The target is the DUF721 domain-containing protein from Gammaproteobacteria, possibly one domain of a longer chain. The binder is an antibody Fv, made of a heavy and a light variable domain. Every structure and every effect on binding described here was computed from models; none was measured.

Target sequence: MQDKTKGNPRNFKVGSNLSDLFEKAKEHNHLNALIKAEFSDQFKGLNLCFLGSQSATLLAKNSSIAFRAEKQKKQLLSLIKKIDGLTNIKSISIKVDKKN

Starting binder, heavy then light chain: VH: QVQLQQSDAELVKPGASVKISCKASGYKNTGRGVHWVKQKPEQGLEWIGYIGAGIGMTKYNEKFKGKATLTADKSSSTAYMQLNSLTSEDSAVYFCKMNTFGYWGQGTTLTVSS VL: DIVMTQSQKFMSTSLGNRVSVTCKASQNIDDAVAWFQQKPGQSPKTLIYSADIRESGVPDRFTGSGSGTDFTLTINNVQSEDLAEYFCQQHGNEPLTFGGGTKLEIK

Modelled complex:
Amino acid sequence: MQDKTKGNPRNFKVGSNLSDLFEKAKEHNHLNALIKAEFSDQFKGLNLCFLGSQSATLLAKNSSIAFRAEKQKKQLLSLIKKIDGLTNIKSISIKVDKKN
Amino acid sequence: QVQLQQSDAELVKPGASVKISCKASGYKNTGRGVHWVKQKPEQGLEWIGYIGAGIGMTKYNEKFKGKATLTADKSSSTAYMQLNSLTSEDSAVYFCKMNTFGYWGQGTTLTVSS
Amino acid sequence: DIVMTQSQKFMSTSLGNRVSVTCKASQNIDDAVAWFQQKPGQSPKTLIYSADIRESGVPDRFTGSGSGTDFTLTINNVQSEDLAEYFCQQHGNEPLTFGGGTKLEIK
Repeated sequence: MQDKTKGNPRNFKVGSNLSDLFEKAKEHNHLNALIKAEFSDQFKGLNLCFLGSQSATLLAKNSSIAFRAEKQKKQLLSLIKKIDGLTNIKSISIKVDKKN
Repeated sequence: QVQLQQSDAELVKPGASVKISCKASGYKNTGRGVHWVKQKPEQGLEWIGYIGAGIGMTKYNEKFKGKATLTADKSSSTAYMQLNSLTSEDSAVYFCKMNTFGYWGQGTTLTVSS
Repeated sequence: DIVMTQSQKFMSTSLGNRVSVTCKASQNIDDAVAWFQQKPGQSPKTLIYSADIRESGVPDRFTGSGSGTDFTLTINNVQSEDLAEYFCQQHGNEPLTFGGGTKLEIK
């Protein structure tokens, strides 16, 4: 499971390893933006945390948002599956941002 | 409302190339990709490939690699499909559509005639 | 490639009836099926995706069902505007593949 924060590698050698991490972070941000566009205001406060081969983990800003999202998981999944490259996602997990 | 406007019908000779355009309007999220589909009456619908307009990622049905080249111009919200080395088997209606389940363009009829 | 088979190429029915269009996948694709409607002289329109999720704006008389390899699009209370060809498509594996289509005629 991946932290919601982008990698900020310290002590990595300059070059392809650092470039690879930035490219992965850009892909995550792009997919997160597409997901949020499909959610619109209905599911505000959810961000892409981790993307597996057939699963997606969303990070909820607080417990209230997470509770609402859990009750509407099927609708969330249907919206995510409309996104190109994510049509094969079969399950969603929702985690709460521990920052209180 | 989302609208996809495709370029006009083409009549071309075997061996030529053609470039079909698909311009999107009326939507607020410019990061969505474009799929291309070929329709022939006797062969039905075939998925050609996909291009992500925001990041330019392409995916091709292996059957169409070398035949089709997908590109996009984000500033004009226009996707393009170039078809090369045309034969009579390429005569079809070609559709663009926004994302996997989205809206379809009106279609572009390509006729390859000797 | 996954072959999607619509065994009935042509169907005929009357207004108000219920019809079922079937689609069979050559291998298990879970729920990864979409249904499209193409009216004469028009572009396709999405009806259903993920087997049973209705696209926004599609009347609730269109329902999808099935999982694994066998899928059904059901049209209840058929209306005159339902005269069209109906295609299934799998979206579980690349390349995306379509069924051969089923033409619905309304008497």

Residues were numbered sequentially along each chain. In the starting model, the antibody sat where two target helices and a loop came together. The heavy chain faced target His30, Ala37 and Glu38 on one side and target Asp84 and Thr87 in the loop. The light chain faced target Ser78, Lys81 and Lys82, with Thr87 and Lys90 nearby. The site was therefore mostly basic on the light-chain side, with separate acidic spots facing the heavy chain. The starting design was the first template.

## Trial 1

For the variant with heavy Y50S, light D31Y and light S50L, the binding affinity was predicted to decline, and the template was kept. In the template, heavy Tyr50 (CDR-H2) lay against target Asp84, light Asp31 (CDR-L1) formed a salt bridge with target Lys81, and light Ser50 (CDR-L2) hydrogen-bonded to the same lysine. The variant gave no dependable pose, so its new contacts could not be read. A likely reason is that tyrosine and leucine offered Lys81 neither the charge nor the small polar group it had before.

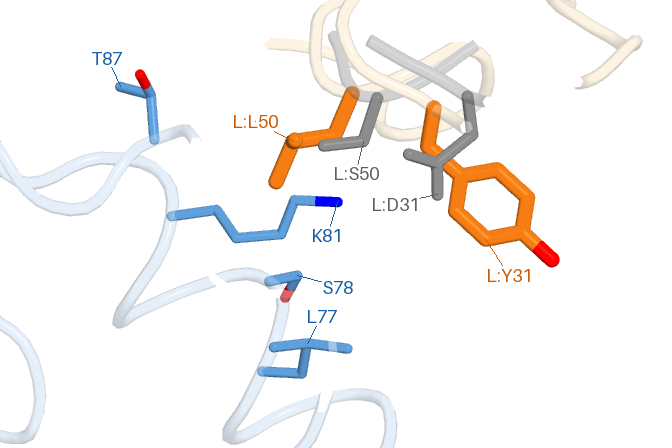
Light S50L and D31Y near target Leu77, Ser78, Lys81 and Thr87, with the old side chains in gray, the new ones in orange and the target residues in blue. In every panel, a dashed line is a polar contact in that particular model; only those that persist from model to model count as bonds in the text.

## Trial 2

With heavy F101Y, light D52L and light E55W made together, binding to the target was predicted to be poorer, so the template stayed. Heavy Phe101 (CDR-H3) had rested on target Lys82 and Thr87, and light Glu55 (CDR-L2) had paired with Lys82 through a salt bridge. Light Asp52, also in CDR-L2, had no steady contact to lose. The modelled variant did not settle reliably. The loss of the negative charge facing Lys82 may have contributed, since tryptophan cannot replace a salt bridge.

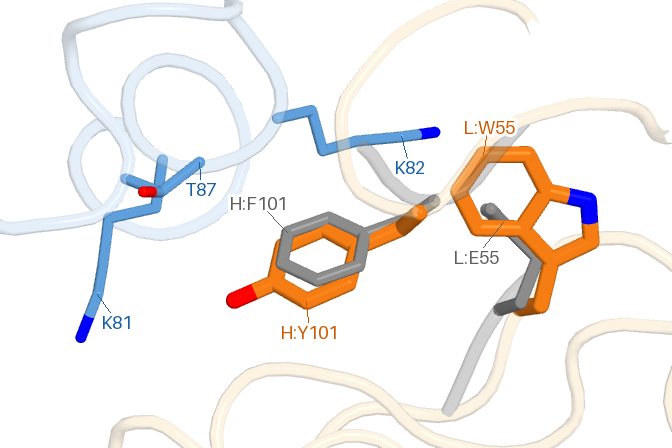
Heavy F101Y and light E55W near target Lys81, Lys82 and Thr87.

## Trial 3

Introduced into this binder, heavy T100S, heavy F101R and light Y49F were together a predicted setback for binding, and the template was unchanged. Heavy Thr100 (CDR-H3) had hydrogen-bonded to target Asp84 through both backbone and side chain while touching Thr87. Its neighbour Phe101 had covered Lys82 and Thr87. Light Tyr49, a framework residue, had hydrogen-bonded to the backbone of target Ser78 and lain against Lys82. No trustworthy arrangement emerged for the variant. One probable cost was the tyrosine hydroxyl, which phenylalanine lacks.

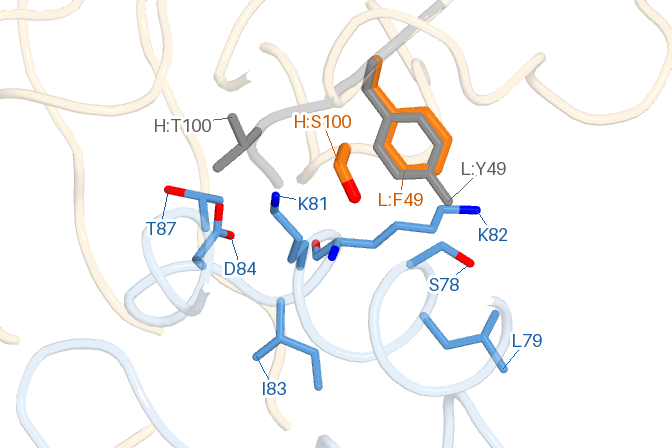
Light Y49F and heavy T100S near target Ser78, Leu79, Lys81, Lys82, Ile83, Asp84 and Thr87.

## Trial 4

In the variant with heavy I55L, heavy T100Y and light S50G, recognition of the target was predicted to be poorer, and the template was retained. Heavy Ile55 (CDR-H2) had packed against target His30, heavy Thr100 had held Asp84, and light Ser50 had hydrogen-bonded to Lys81. The new contacts were too uncertain to interpret. Glycine has no side chain with which to replace the serine's hydrogen bond, which may explain part of the decline; the share of each mutation remained unknown.

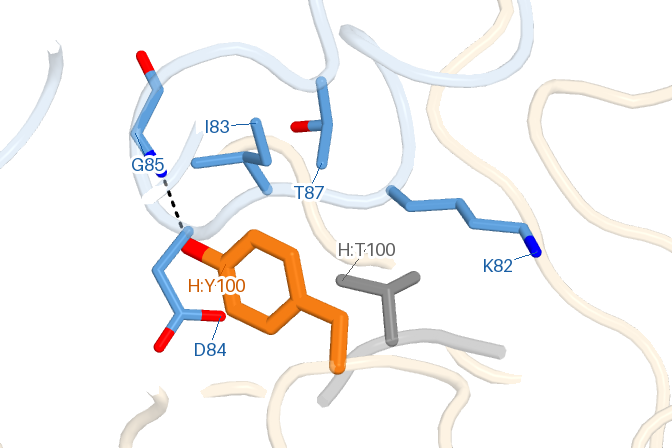
Heavy T100Y near target Lys82, Ile83, Asp84, Gly85 and Thr87.

## Trial 5

Three changes were made to the heavy chain: G33Y, G54Y and I55L. The predicted outcome for binding was an improvement, and this variant became the template. Gly33 (CDR-H1) had only grazed target Asp84, whereas Tyr33 packed against it. Gly54 (CDR-H2) had touched nothing steadily, whereas Tyr54 lay on target His30. Leu55 gave up the isoleucine's packing on His30 for light contacts with Glu23, Lys26 and Glu27.

The pose also shifted. Heavy Arg32 exchanged its salt bridge with target Glu38 for one with Glu27, packed on Leu31 and hydrogen-bonded to the backbone of Asp84, while heavy Tyr50 lost Asp84. The gain plausibly came from aromatic surface where glycine had offered almost none.

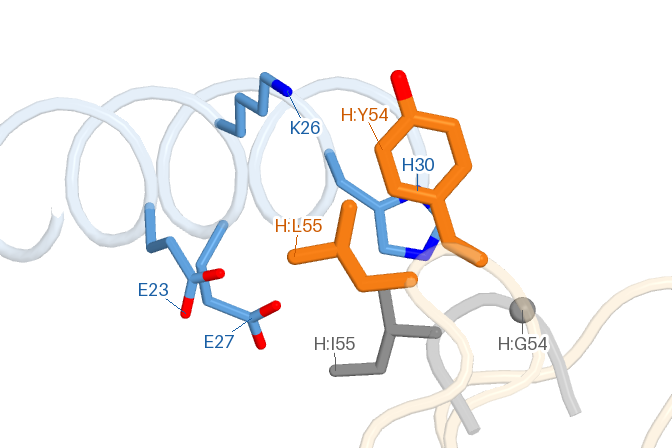
Heavy I55L and G54Y near target Glu23, Lys26, Glu27 and His30.

## Trial 6

The variant with heavy N99L, heavy T100V and light E55P showed much reduced predicted binding to the target, and the template was kept. In the shifted pose, heavy Asn99 and Thr100, both in CDR-H3, made only slight contact with target Lys82 and Asp84. Light Glu55 still held its salt bridge with Lys82. The variant's placement was unreliable. The clearest loss was probably the charge of Glu55, which proline cannot supply.

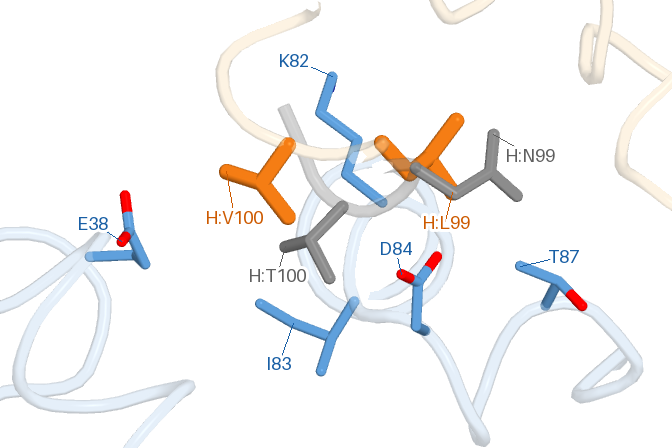
Heavy T100V and N99L near target Glu38, Lys82, Ile83, Asp84 and Thr87.

## Trial 7

For the variant with heavy N99S, light A32N and light H91Y, the binding affinity was predicted to decline, and the template was not replaced. Heavy Asn99 had grazed target Lys82 and Asp84, and light Ala32 (CDR-L1) had grazed Asn88. Light His91 (CDR-L3) had done more, packing on target Thr87 and hydrogen-bonding to it through backbone and side chain. Without a dependable model of the variant, the contacts did not show which mutation was costly.

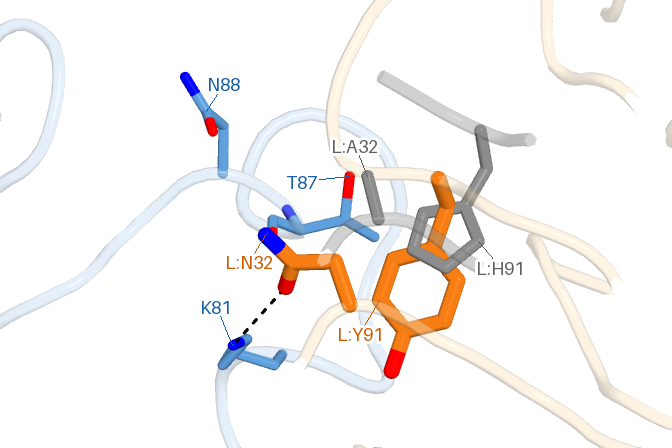
Light H91Y and A32N near target Lys81, Thr87 and Asn88.

## Trial 8

With heavy F101I, light I53L and light H91Y made together, binding to the target was predicted to be better, and the variant became the template. Heavy Phe101 had lost its steady contacts in the previous pose; Ile101 lightly touched target Lys81, Lys82 and Thr87. Light Leu53 (CDR-L2) packed on Ser78 as isoleucine had. Light Tyr91 kept the packing on Thr87 but not the hydrogen bonds.

The pose moved again, returning heavy Arg32 from Glu27 to Glu38 and costing it the contacts with Leu31 and the backbone of Asp84. Light Asp31 added a salt bridge with target Lys90 to the one with Lys81. This extra pairing of opposite charges may have helped, though no single mutation could be credited.

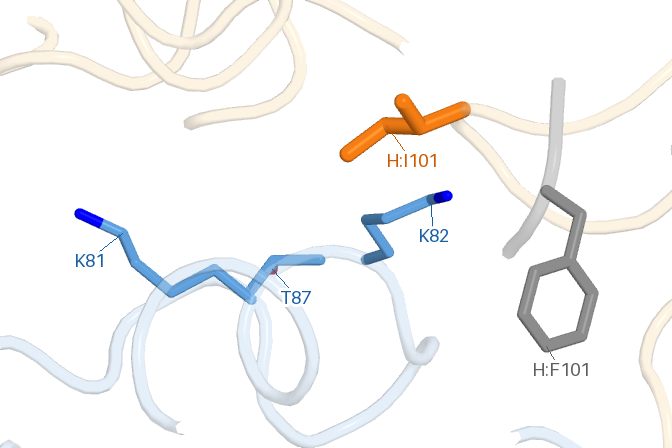
Heavy F101I near target Lys81, Lys82 and Thr87.

## Trial 9

Introduced into this binder, light D30S, D31L and Y49W were together a large predicted setback for binding, and the template stood. Light Asp30 (CDR-L1) had formed a salt bridge with target Lys90, and Asp31 had bridged both Lys81 and Lys90. Light Tyr49 had hydrogen-bonded to the backbone of Ser78 and packed on Ser78 and Lys82. The variant found no convincing pose. Removing two negative charges from a lysine-rich surface was the likeliest source of the damage.

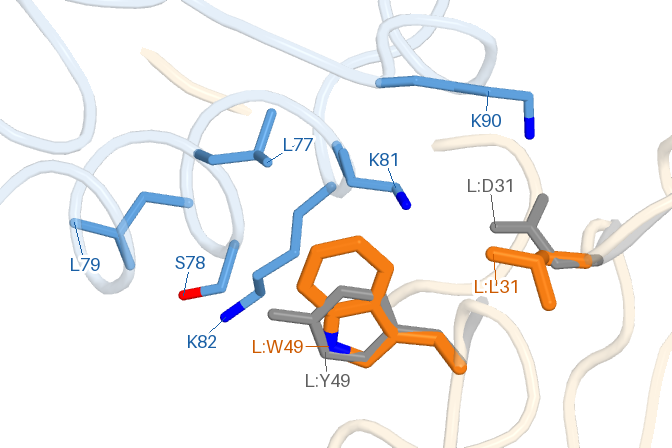
Light Y49W and D31L near target Leu77, Ser78, Leu79, Lys81, Lys82 and Lys90.

## Trial 10

In the variant with heavy R32D, light D31G and light S50N, recognition of the target was predicted to be far poorer, and the template remained. Heavy Arg32 (CDR-H1) had formed a salt bridge with target Glu38. Light Asp31 had bridged Lys81 and Lys90, and light Ser50 had hydrogen-bonded to Lys81. The new interface could not be resolved with confidence. Heavy Asp32 would have brought a negative charge towards the negative Glu38, a probable source of repulsion.

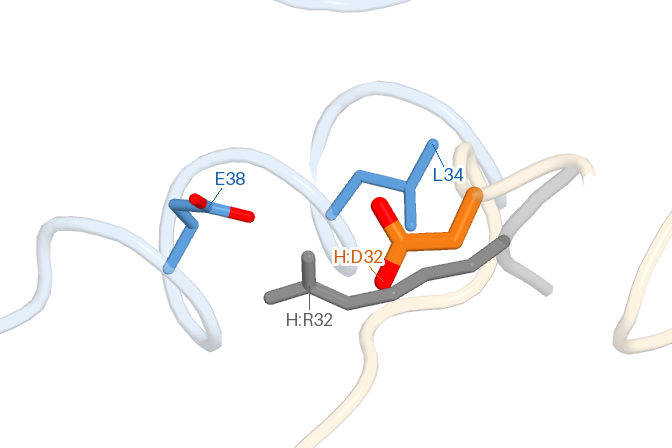
Heavy R32D near target Leu34 and Glu38.

## Trial 11

Three changes were made to the light chain: Y49Q, E55Y and Y91D. The predicted outcome for binding was a large decline, and the template was kept. Tyr49 had joined the backbone of target Ser78 and covered Ser78 and Lys82, Glu55 had paired with Lys82, and Tyr91 had packed on Thr87. The model of the variant was not firm enough to show replacements for these contacts. The loss of aromatic surface at positions 49 and 91 probably contributed.

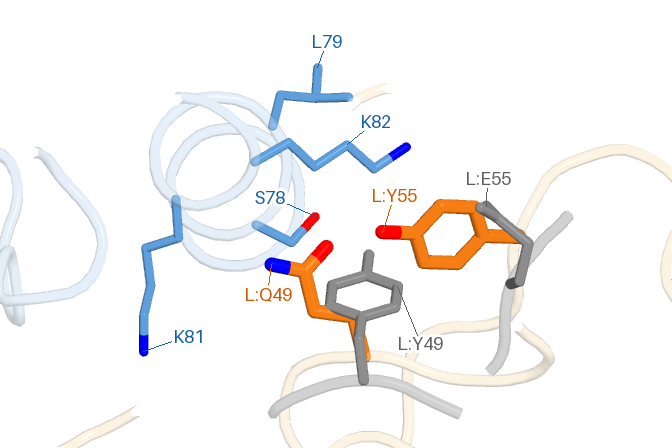
Light Y49Q and E55Y near target Ser78, Leu79, Lys81 and Lys82.

## Trial 12

The variant with heavy G31I, heavy N99Q and light A32L showed improved predicted binding to the target and became the template. Heavy Gly31 (CDR-H1) had made a backbone hydrogen bond to target His30; Ile31 packed on that histidine instead. Heavy Gln99 packed on Asp84, as asparagine had. Light Leu32 lightly touched Thr87 and Asn88, where alanine had made no steady contact. As the pose shifted, heavy Tyr33 also came to rest on His30. Added nonpolar surface around His30 may have favored the variant, but the three mutations were not separated.

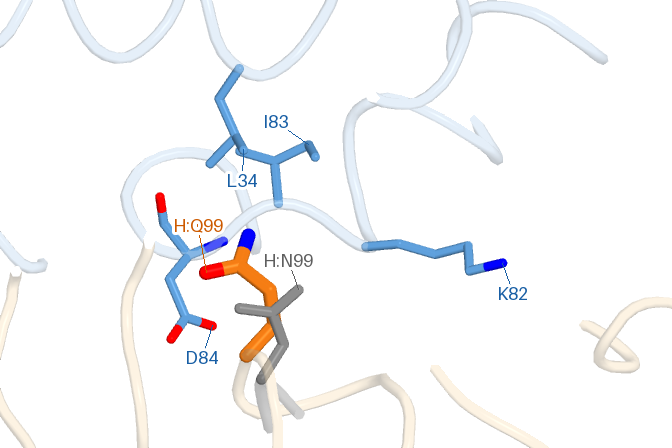
Heavy N99Q near target Leu34, Lys82, Ile83 and Asp84.

## Trial 13

For the variant with heavy Y33Q, heavy I101L and light G92S, the binding affinity was predicted to decline sharply, and the template did not change. Heavy Tyr33 had packed on target His30 and Asp84, and heavy Ile101 on Lys82. Light Gly92 (CDR-L3) had no steady target contact. The variant's position remained uncertain. Glutamine lacks tyrosine's aromatic ring, so the contacts of Tyr33 were probably the more serious loss.

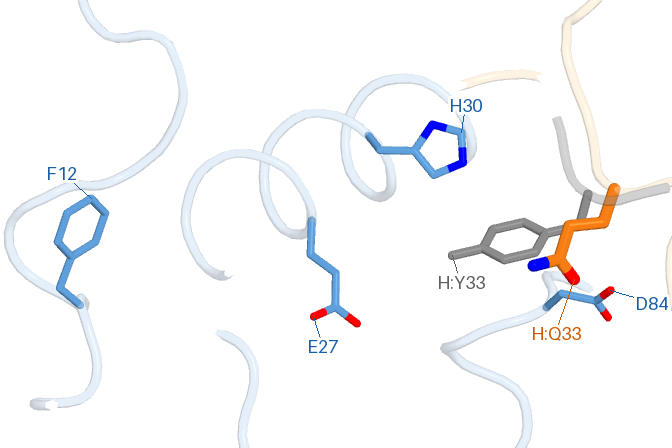
Heavy Y33Q near target Phe12, Glu27, His30 and Asp84.

## Trial 14

With heavy Y54S, Q99M and I101G made together, binding to the target was predicted to be far poorer, and the template was retained. Tyr54 had packed on target Lys26 and His30, Gln99 on Asp84, and Ile101 on Lys82. No reliable pose replaced that arrangement. Serine and glycine are much smaller than the residues they replaced, so lost contact surface was a reasonable explanation.

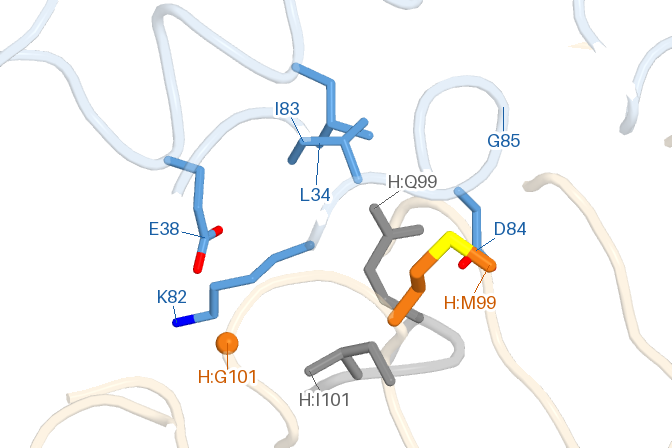
Heavy Q99M and I101G near target Leu34, Glu38, Lys82, Ile83, Asp84 and Gly85.

## Trial 15

Introduced into this binder, heavy R32Y, G56D and M57R were together a predicted improvement for binding, and the variant became the template. Tyr32 kept the packing on target Leu34 but gave up arginine's salt bridge with Glu38. In CDR-H2, Asp56 made no steady contact, as glycine had not. Arg57, where methionine had touched nothing steadily, formed salt bridges with Glu23 and Glu27.

The pose shifted too. Heavy Ile31 gained a backbone hydrogen bond to His30 and packing on Ala33, and heavy Leu55 packed on Lys26, while light Asp31 kept Lys81 but lost Lys90. The match between positive Arg57 and two glutamates was the most plausible benefit.

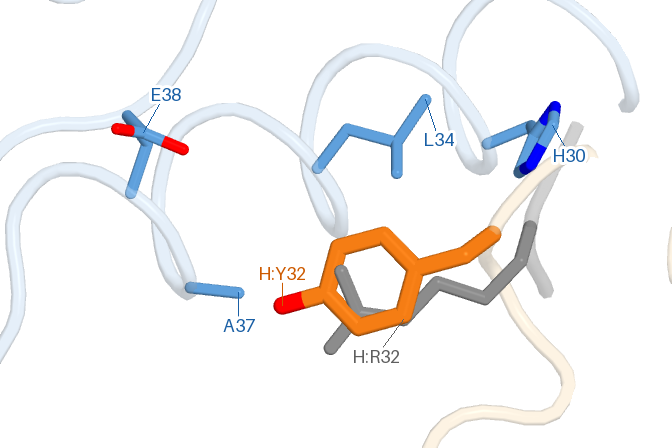
Heavy R32Y near target His30, Leu34, Ala37 and Glu38.

## Trial 16

In the variant with heavy Y32R, light D31E and light Y49P, recognition of the target was predicted to be far poorer, and the template was kept. Heavy Tyr32 had packed on target Leu34, and light Asp31 had formed a salt bridge with Lys81. Light Tyr49 had hydrogen-bonded to the backbone of Ser78 and packed on Ser78, Lys81 and Lys82. The variant could not be placed with confidence. D31E preserved the charge, so the loss of the Tyr49 ring and hydroxyl was a likelier cause.

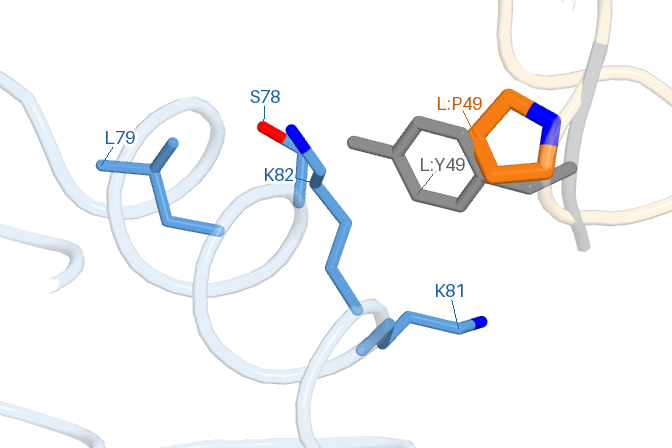
Light Y49P near target Ser78, Leu79, Lys81 and Lys82.

## Trial 17

Three changes were made to the binder: heavy I31L, heavy Y54F and light Y49R. The predicted outcome for binding was a decline, and the template stayed. Heavy Leu31 kept the backbone hydrogen bond to target His30 and the packing on Ala33, but not that on Leu34. Heavy Phe54 still packed on His30. Light Arg49 hydrogen-bonded to Ser78 and its backbone, yet packed only on Lys82.

Elsewhere, light Glu55 lost its salt bridge with Lys82, light Ser50 its hydrogen bond to Lys81, and heavy Ile101 its packing on Lys82. Light Asp30 regained Lys90. A positive arginine beside two lysines probably disturbed this region.

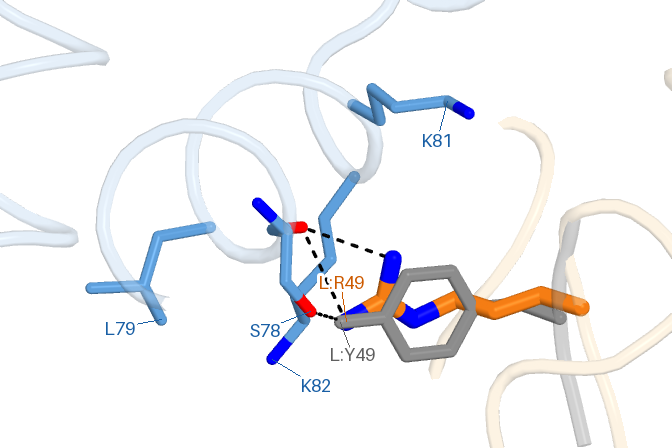
Light Y49R near target Ser78, Leu79, Lys81 and Lys82.

## Trial 18

The variant with heavy Y54F, L55Y and T100R showed much reduced predicted binding to the target, and the template was unchanged. Phe54 still packed on target His30, but Tyr55 had no steady contact where leucine had covered Lys26, Glu27 and His30. Arg100 exchanged threonine's two hydrogen bonds to Asp84 for a salt bridge, and also packed on Lys82, Asp84 and Thr87.

In the shifted pose, heavy Ile31 lost His30, Ala33 and Leu34. Heavy Tyr33 gained Leu34, light Leu32 gained Lys81 and light Ser50 hydrogen-bonded to Ser78. The new salt bridge apparently did not offset the nonpolar contacts lost at positions 31 and 55.

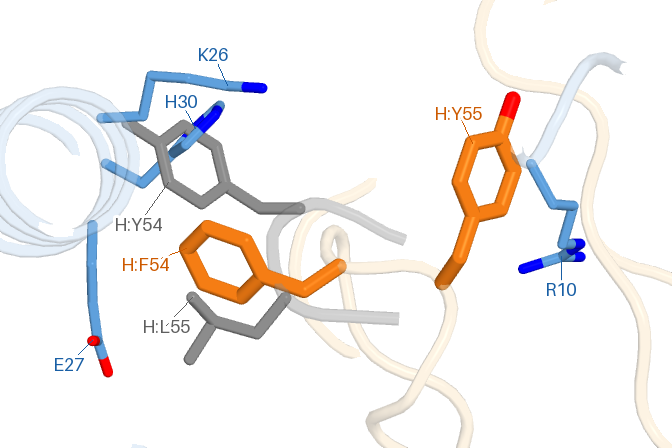
Heavy L55Y and Y54F near target Arg10, Lys26, Glu27 and His30.

## The best design

The design from trial 15 remained the best overall, with predicted binding far better than that of the starting binder.

Final binder, heavy then light chain: VH: QVQLQQSDAELVKPGASVKISCKASGYKNTIYYVHWVKQKPEQGLEWIGYIGAYLDRTKYNEKFKGKATLTADKSSSTAYMQLNSLTSEDSAVYFCKMQTIGYWGQGTTLTVSS VL: DIVMTQSQKFMSTSLGNRVSVTCKASQNIDDLVAWFQQKPGQSPKTLIYSADLRESGVPDRFTGSGSGTDFTLTINNVQSEDLAEYFCQQYGNEPLTFGGGTKLEIK

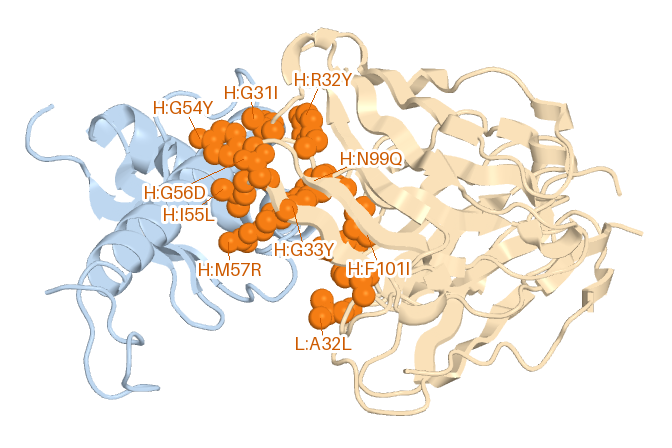
The whole final complex, with the target in pale blue, the binder in pale orange and the side chains that differ from the start as orange spheres.

## What this target wants from a binder

The predictions favored a heavy chain that covered the helix around target His30 with nonpolar and aromatic side chains: Ile31, Tyr32, Tyr33, Tyr54 and Leu55. Small or polar replacements at 33 and 54 appeared only in declining variants. Phenylalanine at 54 kept its packing, so its own effect remained open. Arg57 suited target Glu23 and Glu27. At position 32, both arginine and tyrosine served in successful templates, but aspartate, facing Glu38, did not.

In CDR-H3, Thr100 was best left alone: serine, tyrosine, valine and arginine all came with declines. Gln99 and a medium-sized nonpolar residue, Ile101, completed the contacts with target Asp84 and Lys82.

The light chain needed negative charge and compact polarity towards the lysines. Asp31 and Glu55 paired with Lys81 and Lys82, Ser50 hydrogen-bonded to Lys81, and no replacement at these positions accompanied a gain. Tyr49 was the most consistently favored residue, since phenylalanine, tryptophan, glutamine, proline and arginine all fell short. Leu53 and Tyr91 added packing on target Ser78, Lys81 and Thr87.

The predictions advised against removing acids near the lysines, adding positive charge at light position 49, and trimming the side chains around His30. Because mutations were always tried in groups, each of these lessons is a tendency, not a proven single-residue effect.